Student: The target is a universal stress protein from Litoribrevibacter: MTNYSTILLAVDLSEESEKVIEPAKTFVNAFGSKIHVLHTIEPFAFAFGGDIPFDVVEIQDQLIEHAKENMRQLINKTGIEVVETDVVVGSVNAEVHRKAKEIDADLVIVGSHGRHGLALLLGSHASDVIHHAEYDVLAVRI

The starting design is a 66-residue minibinder: SEIEKFLRMVLRASGGDVEFVVRLLYRLIKERPEEFLRVLEELEKNPEFREQARRIRELVKERFGY

Predicted structure:
Amino acid sequence: MTNYSTILLAVDLSEESEKVIEPAKTFVNAFGSKIHVLHTIEPFAFAFGGDIPFDVVEIQDQLIEHAKENMRQLINKTGIEVVETDVVVGSVNAEVHRKAKEIDADLVIVGSHGRHGLALLLGSHASDVIHHAEYDVLAVRI
Amino acid sequence: SEIEKFLRMVLRASGGDVEFVVRLLYRLIKERPEEFLRVLEELEKNPEFREQARRIRELVKERFGY
């Protein structure tokens, strides 16, 4: 039986991300869990094969810095104690699985009613993430 | 269009922060205003982004005079 010692919290940094944070705080209180927070940004290189009038690398970098600031604000606003926050570029399913294995997570917490949360659960084979997982998954209705 | 797809991805990645998006795309808005406005019209047809596109149009009117 898992004791939920290490939890990965996957957030989309939308206005509703606070609703995912509140259940995570309950696990900290109940189990003394160590919380890692992850946000994934899809790479722009996969999205465009044609001409756009922008430096895609510069745009990606600015979006990463913006996301890091939003992450910082979310942590400060909610007051959740976390061990790590991380903003990465990649596919959501792959980066969540990779991070969960890296930290040896017992539980992954995601939102279920946000578009990004649904993509995490129902995107390109959300069931594959769950079936291959060595961790429990909690979908928070938001 | 490819610019509309780009705008959708930027809006998603910014968490819907239209102030940041207008600042990020400042050069496109300034240099190609008619193309940008056509892209906004295209974006407004998508229910997911309709409100955000309208907010962007208002910011562009305020800051660029369109």

Where do they meet?

Tutor: The target offers a hydrophobic loop, including F44, F48, P53 and F54, beside a helix bearing I59, Q62, L63 and H66. The binder's first helix lays F6 and M9 against that loop, its second sets F20 and L24 against the target helix, and D17, in the loop between them, hydrogen-bonds to target H66. Every structure and binding outcome here comes from computation rather than experiment. Each mutant is compared with the incumbent, the best design so far.

Student: Do the binder mutations F20→Y and E48→R improve recognition of the target?

Tutor: No, predicted recognition worsens. Binder F20 rests against target Q62, L63 and H66. Tyrosine keeps H66 and hydrogen-bonds to the backbone of Q62, but gives up L63. Binder R48 reaches target H113, whereas the glutamate has no regular partner. Losing hydrophobic contact may be the cost, though the two mutations cannot be separated.

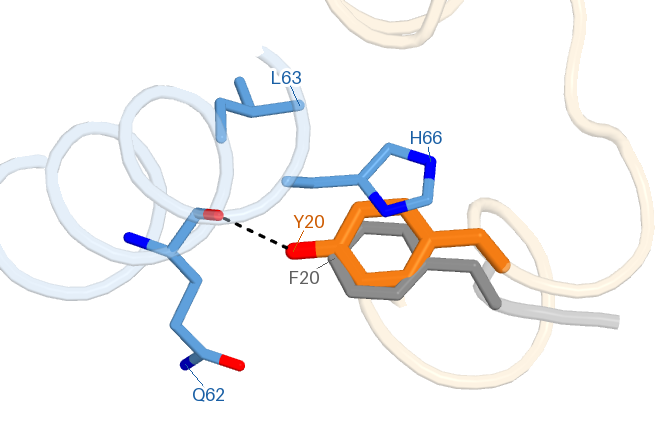
F20→Y beside target Q62, L63 and H66, with the old side chain gray, the new one orange and target residues blue. Here and below, any dashes link polar atoms that lie close in one sampled model; some don't hold up in repeat predictions, and the text doesn't count them.

Student: Is the effect of M9→I with F20→N on affinity positive, negative or null?

Tutor: Negative, by prediction. At binder position 9, isoleucine keeps target F44 but exchanges A47 and F48 for F46. At position 20, the small, polar asparagine retains only target H66. A new salt bridge from binder R12 to target E42 apparently cannot make up for the thinner packing.

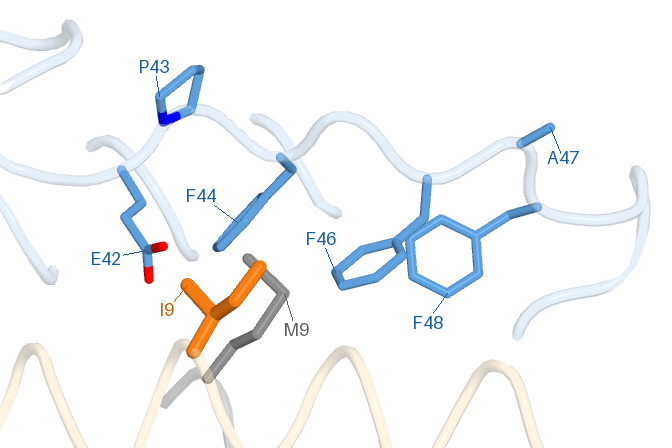
M9→I among target F44, F46, A47 and F48.

Student: Is the M9→Y mutant a tighter or a looser binder than the incumbent?

Tutor: Tighter in the model, so it becomes the incumbent. Methionine lies against target F44, A47 and F48. Tyrosine contacts P43, F44 and L63 and hydrogen-bonds to the backbone of E42. Its ring probably helps by bridging the target's loop and helix while its hydroxyl finds a polar partner. Elsewhere, binder R32 gains a salt bridge to target D51, and binder V10 leaves target F44.

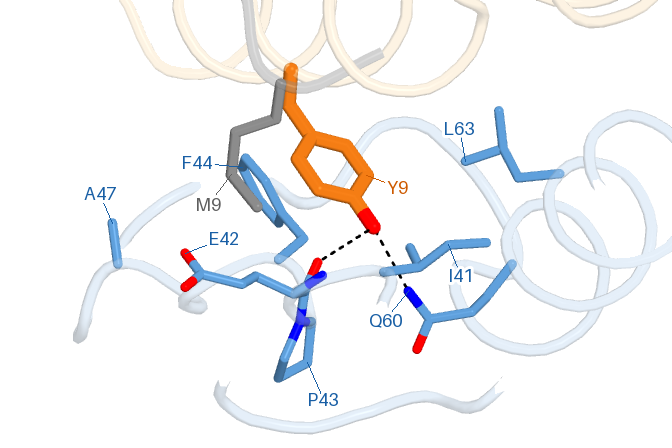
M9→Y with target E42, P43, F44 and L63.

Student: What outcome is expected from E2→M?

Tutor: Binding is likely comparable, and the incumbent stays. Binder E2, at the start of the first helix, only grazes target A47, G50 and D51, and methionine finds no lasting contact. Small shifts elsewhere, including loss of the binder R32 salt bridge, have little net effect.

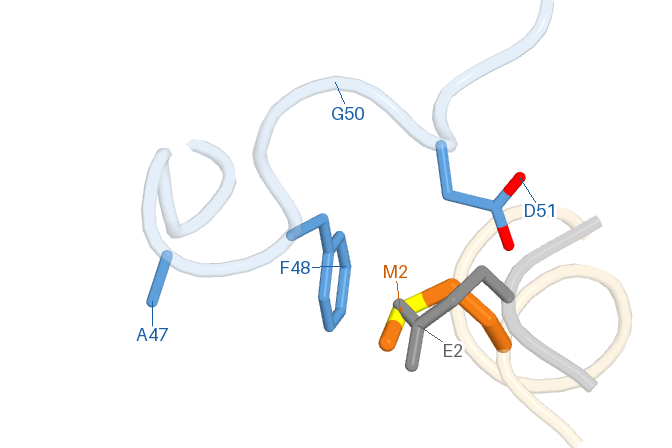
E2→M near target A47, F48, G50 and D51.

Student: Is the S14→Y mutant a stronger binder?

Tutor: No, it is predicted to be weaker. The binder's serine, at the end of the first helix, skims target L63, H66 and N70. Tyrosine settles on L63 and H66, while binder A13 loses its own contact with L63. The bulky ring may disturb a close fit.

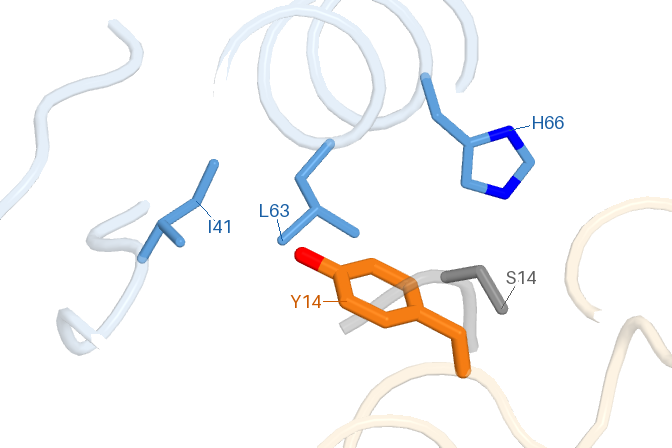
Binder S14→Y beside target I41, L63 and H66.

Student: Does the mutant with D17→S and F20→H lose affinity?

Tutor: Yes, the predicted loss is large. In the incumbent, both binder residues hold target H66, and F20 also covers target Q62 and L63. The mutant cannot be placed reliably, so its contacts are unknown. Weakening two neighbouring anchors at once is a plausible cause.

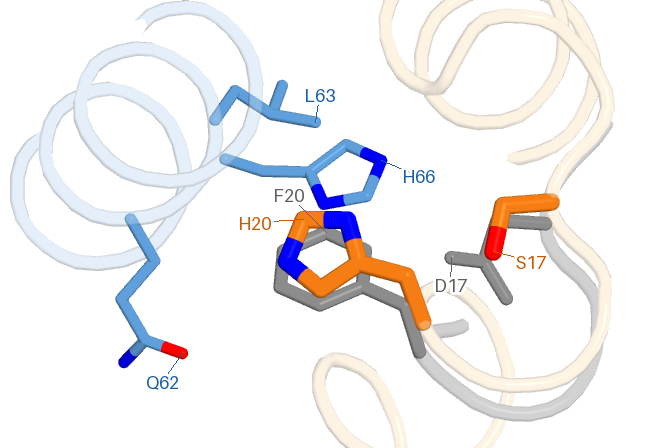
F20→H and D17→S with target Q62, L63 and H66.

Student: Does A13→G improve recognition?

Tutor: No, modelled recognition is about the same, and alanine stays. Binder A13, in the first helix, rests its methyl group on target L63, which glycine hardly reaches. Binder E2 meanwhile picks up target F48. That methyl group seems to contribute little.

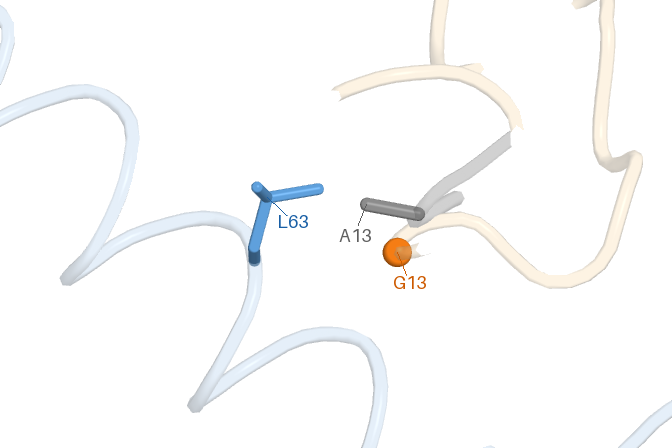
A13→G next to target L63.

Student: Is the effect of D17→S with R32→H positive, negative or null?

Tutor: Negative for computed affinity. Both are binder loop positions. Serine loses the aspartate's hydrogen bond to target H66, and histidine loses the arginine's salt bridge to target D51. The backbone of binder S14 now bonds to H66, apparently without compensating. Either mutation could be responsible.

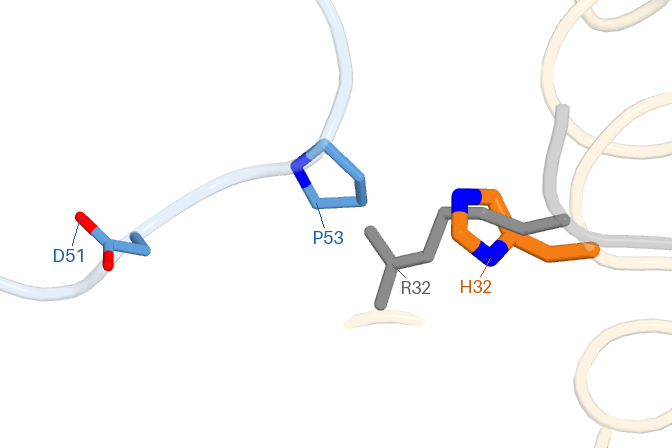
R32→H near target D51 and P53.

Student: Does A13→D make the binder tighter or looser?

Tutor: Much looser, the prediction says. Aspartate trades the alanine's contact with target L63 for a salt bridge to target R115, and binder L24 also loses L63. A carboxylate beside that hydrophobic side chain probably costs more in lost hydration than the salt bridge returns.

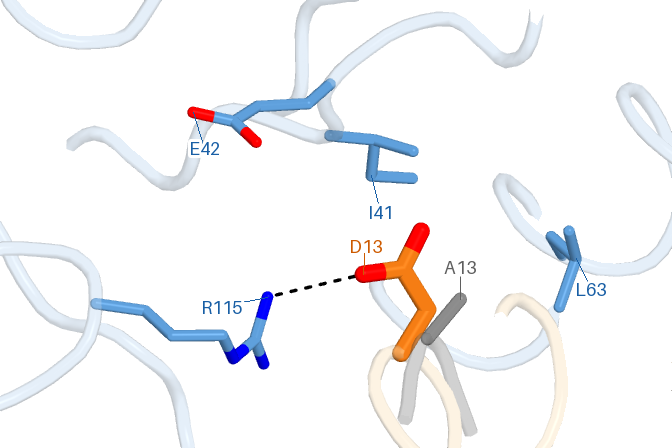
A13→D among target I41, E42, L63 and R115.

Student: What should we expect from R27→L?

Tutor: Binding is likely impaired. Binder R27, in the second helix, only brushes target F54, and leucine makes no consistent contact. The contacts do not explain this result.

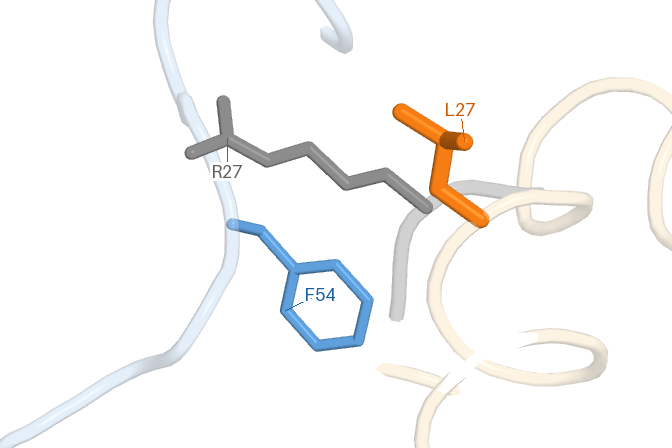
R27→L near target F54.

Student: Does L24→W give a stronger binder?

Tutor: No, a weaker one in the model. Binder L24 fits against target I59, Q62 and L63, whereas tryptophan keeps only I59. Binder F6 and L25 gain contacts with target V56 and F54, respectively, but the broad indole seems to suit this helical surface less well than leucine does.

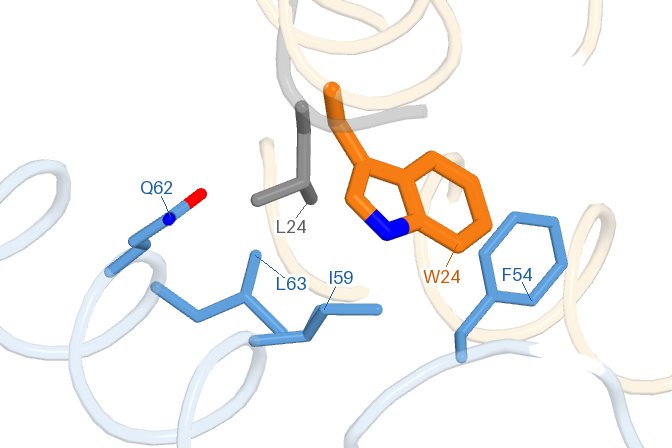
L24→W with target F54, I59, Q62 and L63.

Student: Is affinity lost with L24→Y and R27→F together?

Tutor: Yes, predicted affinity falls sharply. Aromatic rings replace both the leucine that fits the target helix and the arginine near target F54, and no dependable bound arrangement emerges. Crowding at binder position 24 would agree with the tryptophan result, but position 27 is also sensitive on its own.

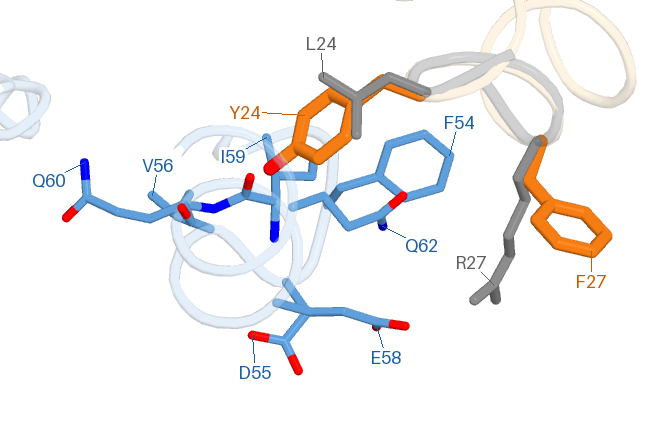
L24→Y and R27→F, with the mutant laid onto the earlier design's pose, near target F54, I59 and Q62.

Student: Do E2→M and F6→L together improve recognition?

Tutor: Yes, predicted recognition improves, and both join Y9 in the incumbent. Before the change, binder F6 touches target F44, P53 and I59. Leucine contacts F44, F54 and I59, and binder M2 now lies on F44 and F54, where glutamate merely skirts the loop. The binder R32 salt bridge drops out. Since E2→M alone is neutral, the smaller leucine may let methionine settle in, or it may supply the gain itself.

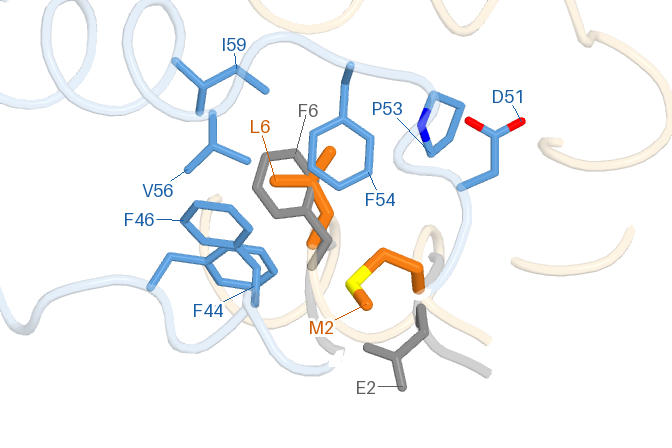
F6→L and E2→M among target F44, P53, F54 and I59.

Student: Is the effect of Y9→Q with F20→Y positive, negative or null?

Tutor: Strongly negative, as computed. Glutamine keeps target F44 but loses P43, L63 and the bond to the E42 backbone. Binder Y20 again bonds to the backbone of target Q62 and lets go of L63. Binder M2 and K5 also leave target F44, and binder L6 leaves target I59. Both mutations may contribute, since each withdraws a ring from L63.

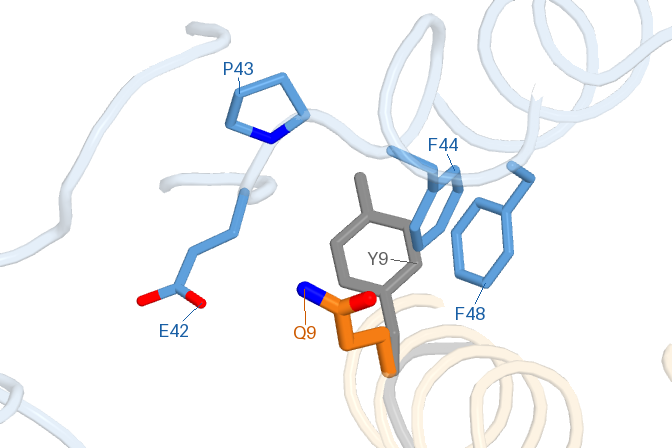
Y9→Q, with the old binder laid onto the new pose, near target E42, P43, F44 and F48.

Student: Is the V10→K mutant tighter or looser?

Tutor: Far looser, by prediction. Binder V10, in the first helix, makes only glancing contact with target I59 and L63, yet with lysine there is no trustworthy placement of the binder. A long, charged side chain probably cannot be accommodated facing this hydrophobic patch.

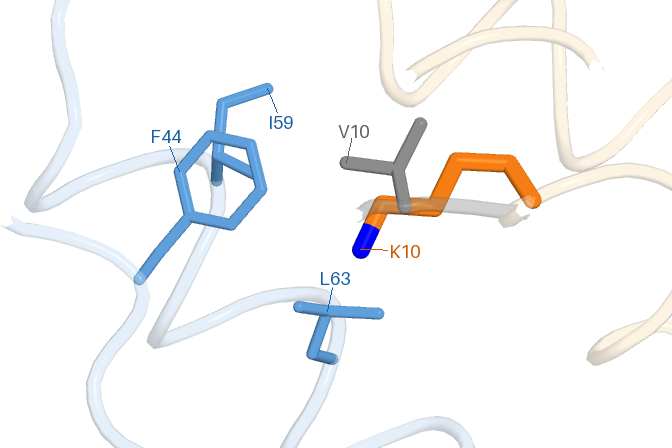
V10→K with target F44, I59 and L63.

Student: What is the expected outcome of G15→Q?

Tutor: Binding is likely improved, and this mutant becomes the incumbent. Glycine, in the loop after the binder's first helix, has no stable partner. Glutamine reaches target L13 and hydrogen-bonds to target N70, which plausibly extends the interface at its edge. Binder M2 also gains target F46, and the salt bridge from binder R32 to target D51 returns.

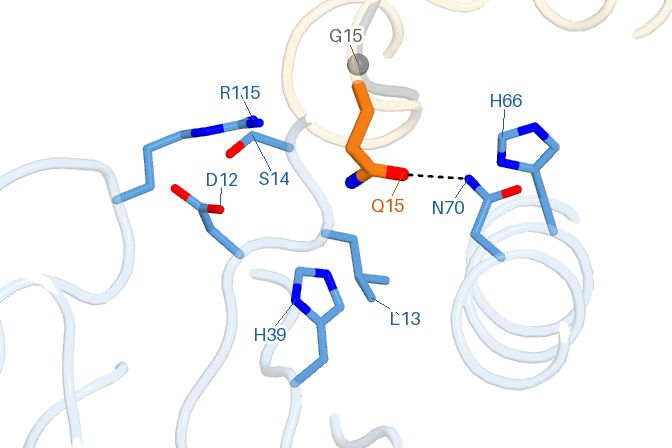
G15→Q near target L13, H39, H66 and N70.

Student: Is the A13→M mutant a stronger binder?

Tutor: No, it is predicted to bind about as well, so alanine stays. Methionine keeps target L63 and adds I41, E42 and R115, but binder L24 loses L63 and binder R32 loses its salt bridge. The gains and losses may cancel.

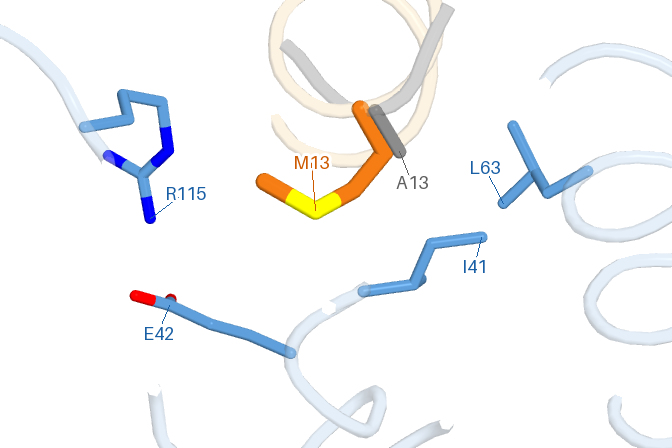
A13→M among target I41, E42, L63 and R115.

Student: Which design is best overall?

Tutor: The one carrying E2→M, F6→L, M9→Y and G15→Q. It has a confidently modelled interface and is predicted to bind far better than the start: SMIEKLLRYVLRASQGDVEFVVRLLYRLIKERPEEFLRVLEELEKNPEFREQARRIRELVKERFGY

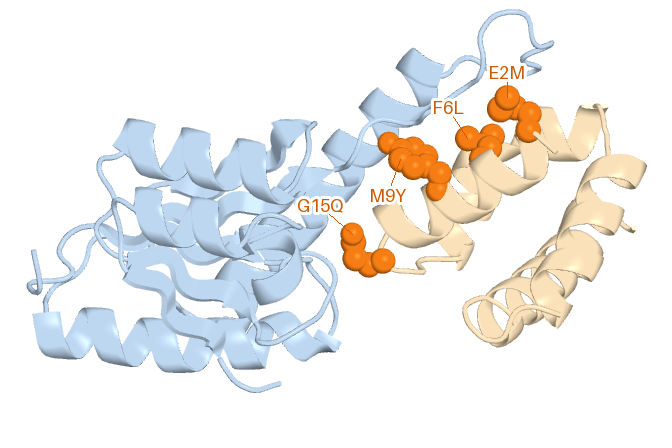
The final complex, with the target pale blue, the binder pale orange and the side chains that differ from the start as orange spheres.

Student: What does this target want from a binder?

Tutor: The predictions favor hydrophobic coverage of target F44, F54, I59 and L63, with polar contacts around it. On the binder, that means aliphatic M2 and L6 together against the aromatic loop, and F20 and L24 against the helix. Tyrosine at position 9 links the two surfaces, and in the final model it hydrogen-bonds to both target Q60 and the E42 backbone. At the edges, binder Q15 pairs with target N70 and binder D17 with target H66. The salt bridge from binder R32 to target D51 seems less essential.

The predictions argue against lysine at binder position 10 and aspartate at 13, although 13 tolerates glycine or methionine. They also disfavor bulky aromatics at 14 and 24, and leucine in place of R27. Every replacement of binder F20 fares worse, though always alongside another mutation, so phenylalanine remains the best-supported choice there.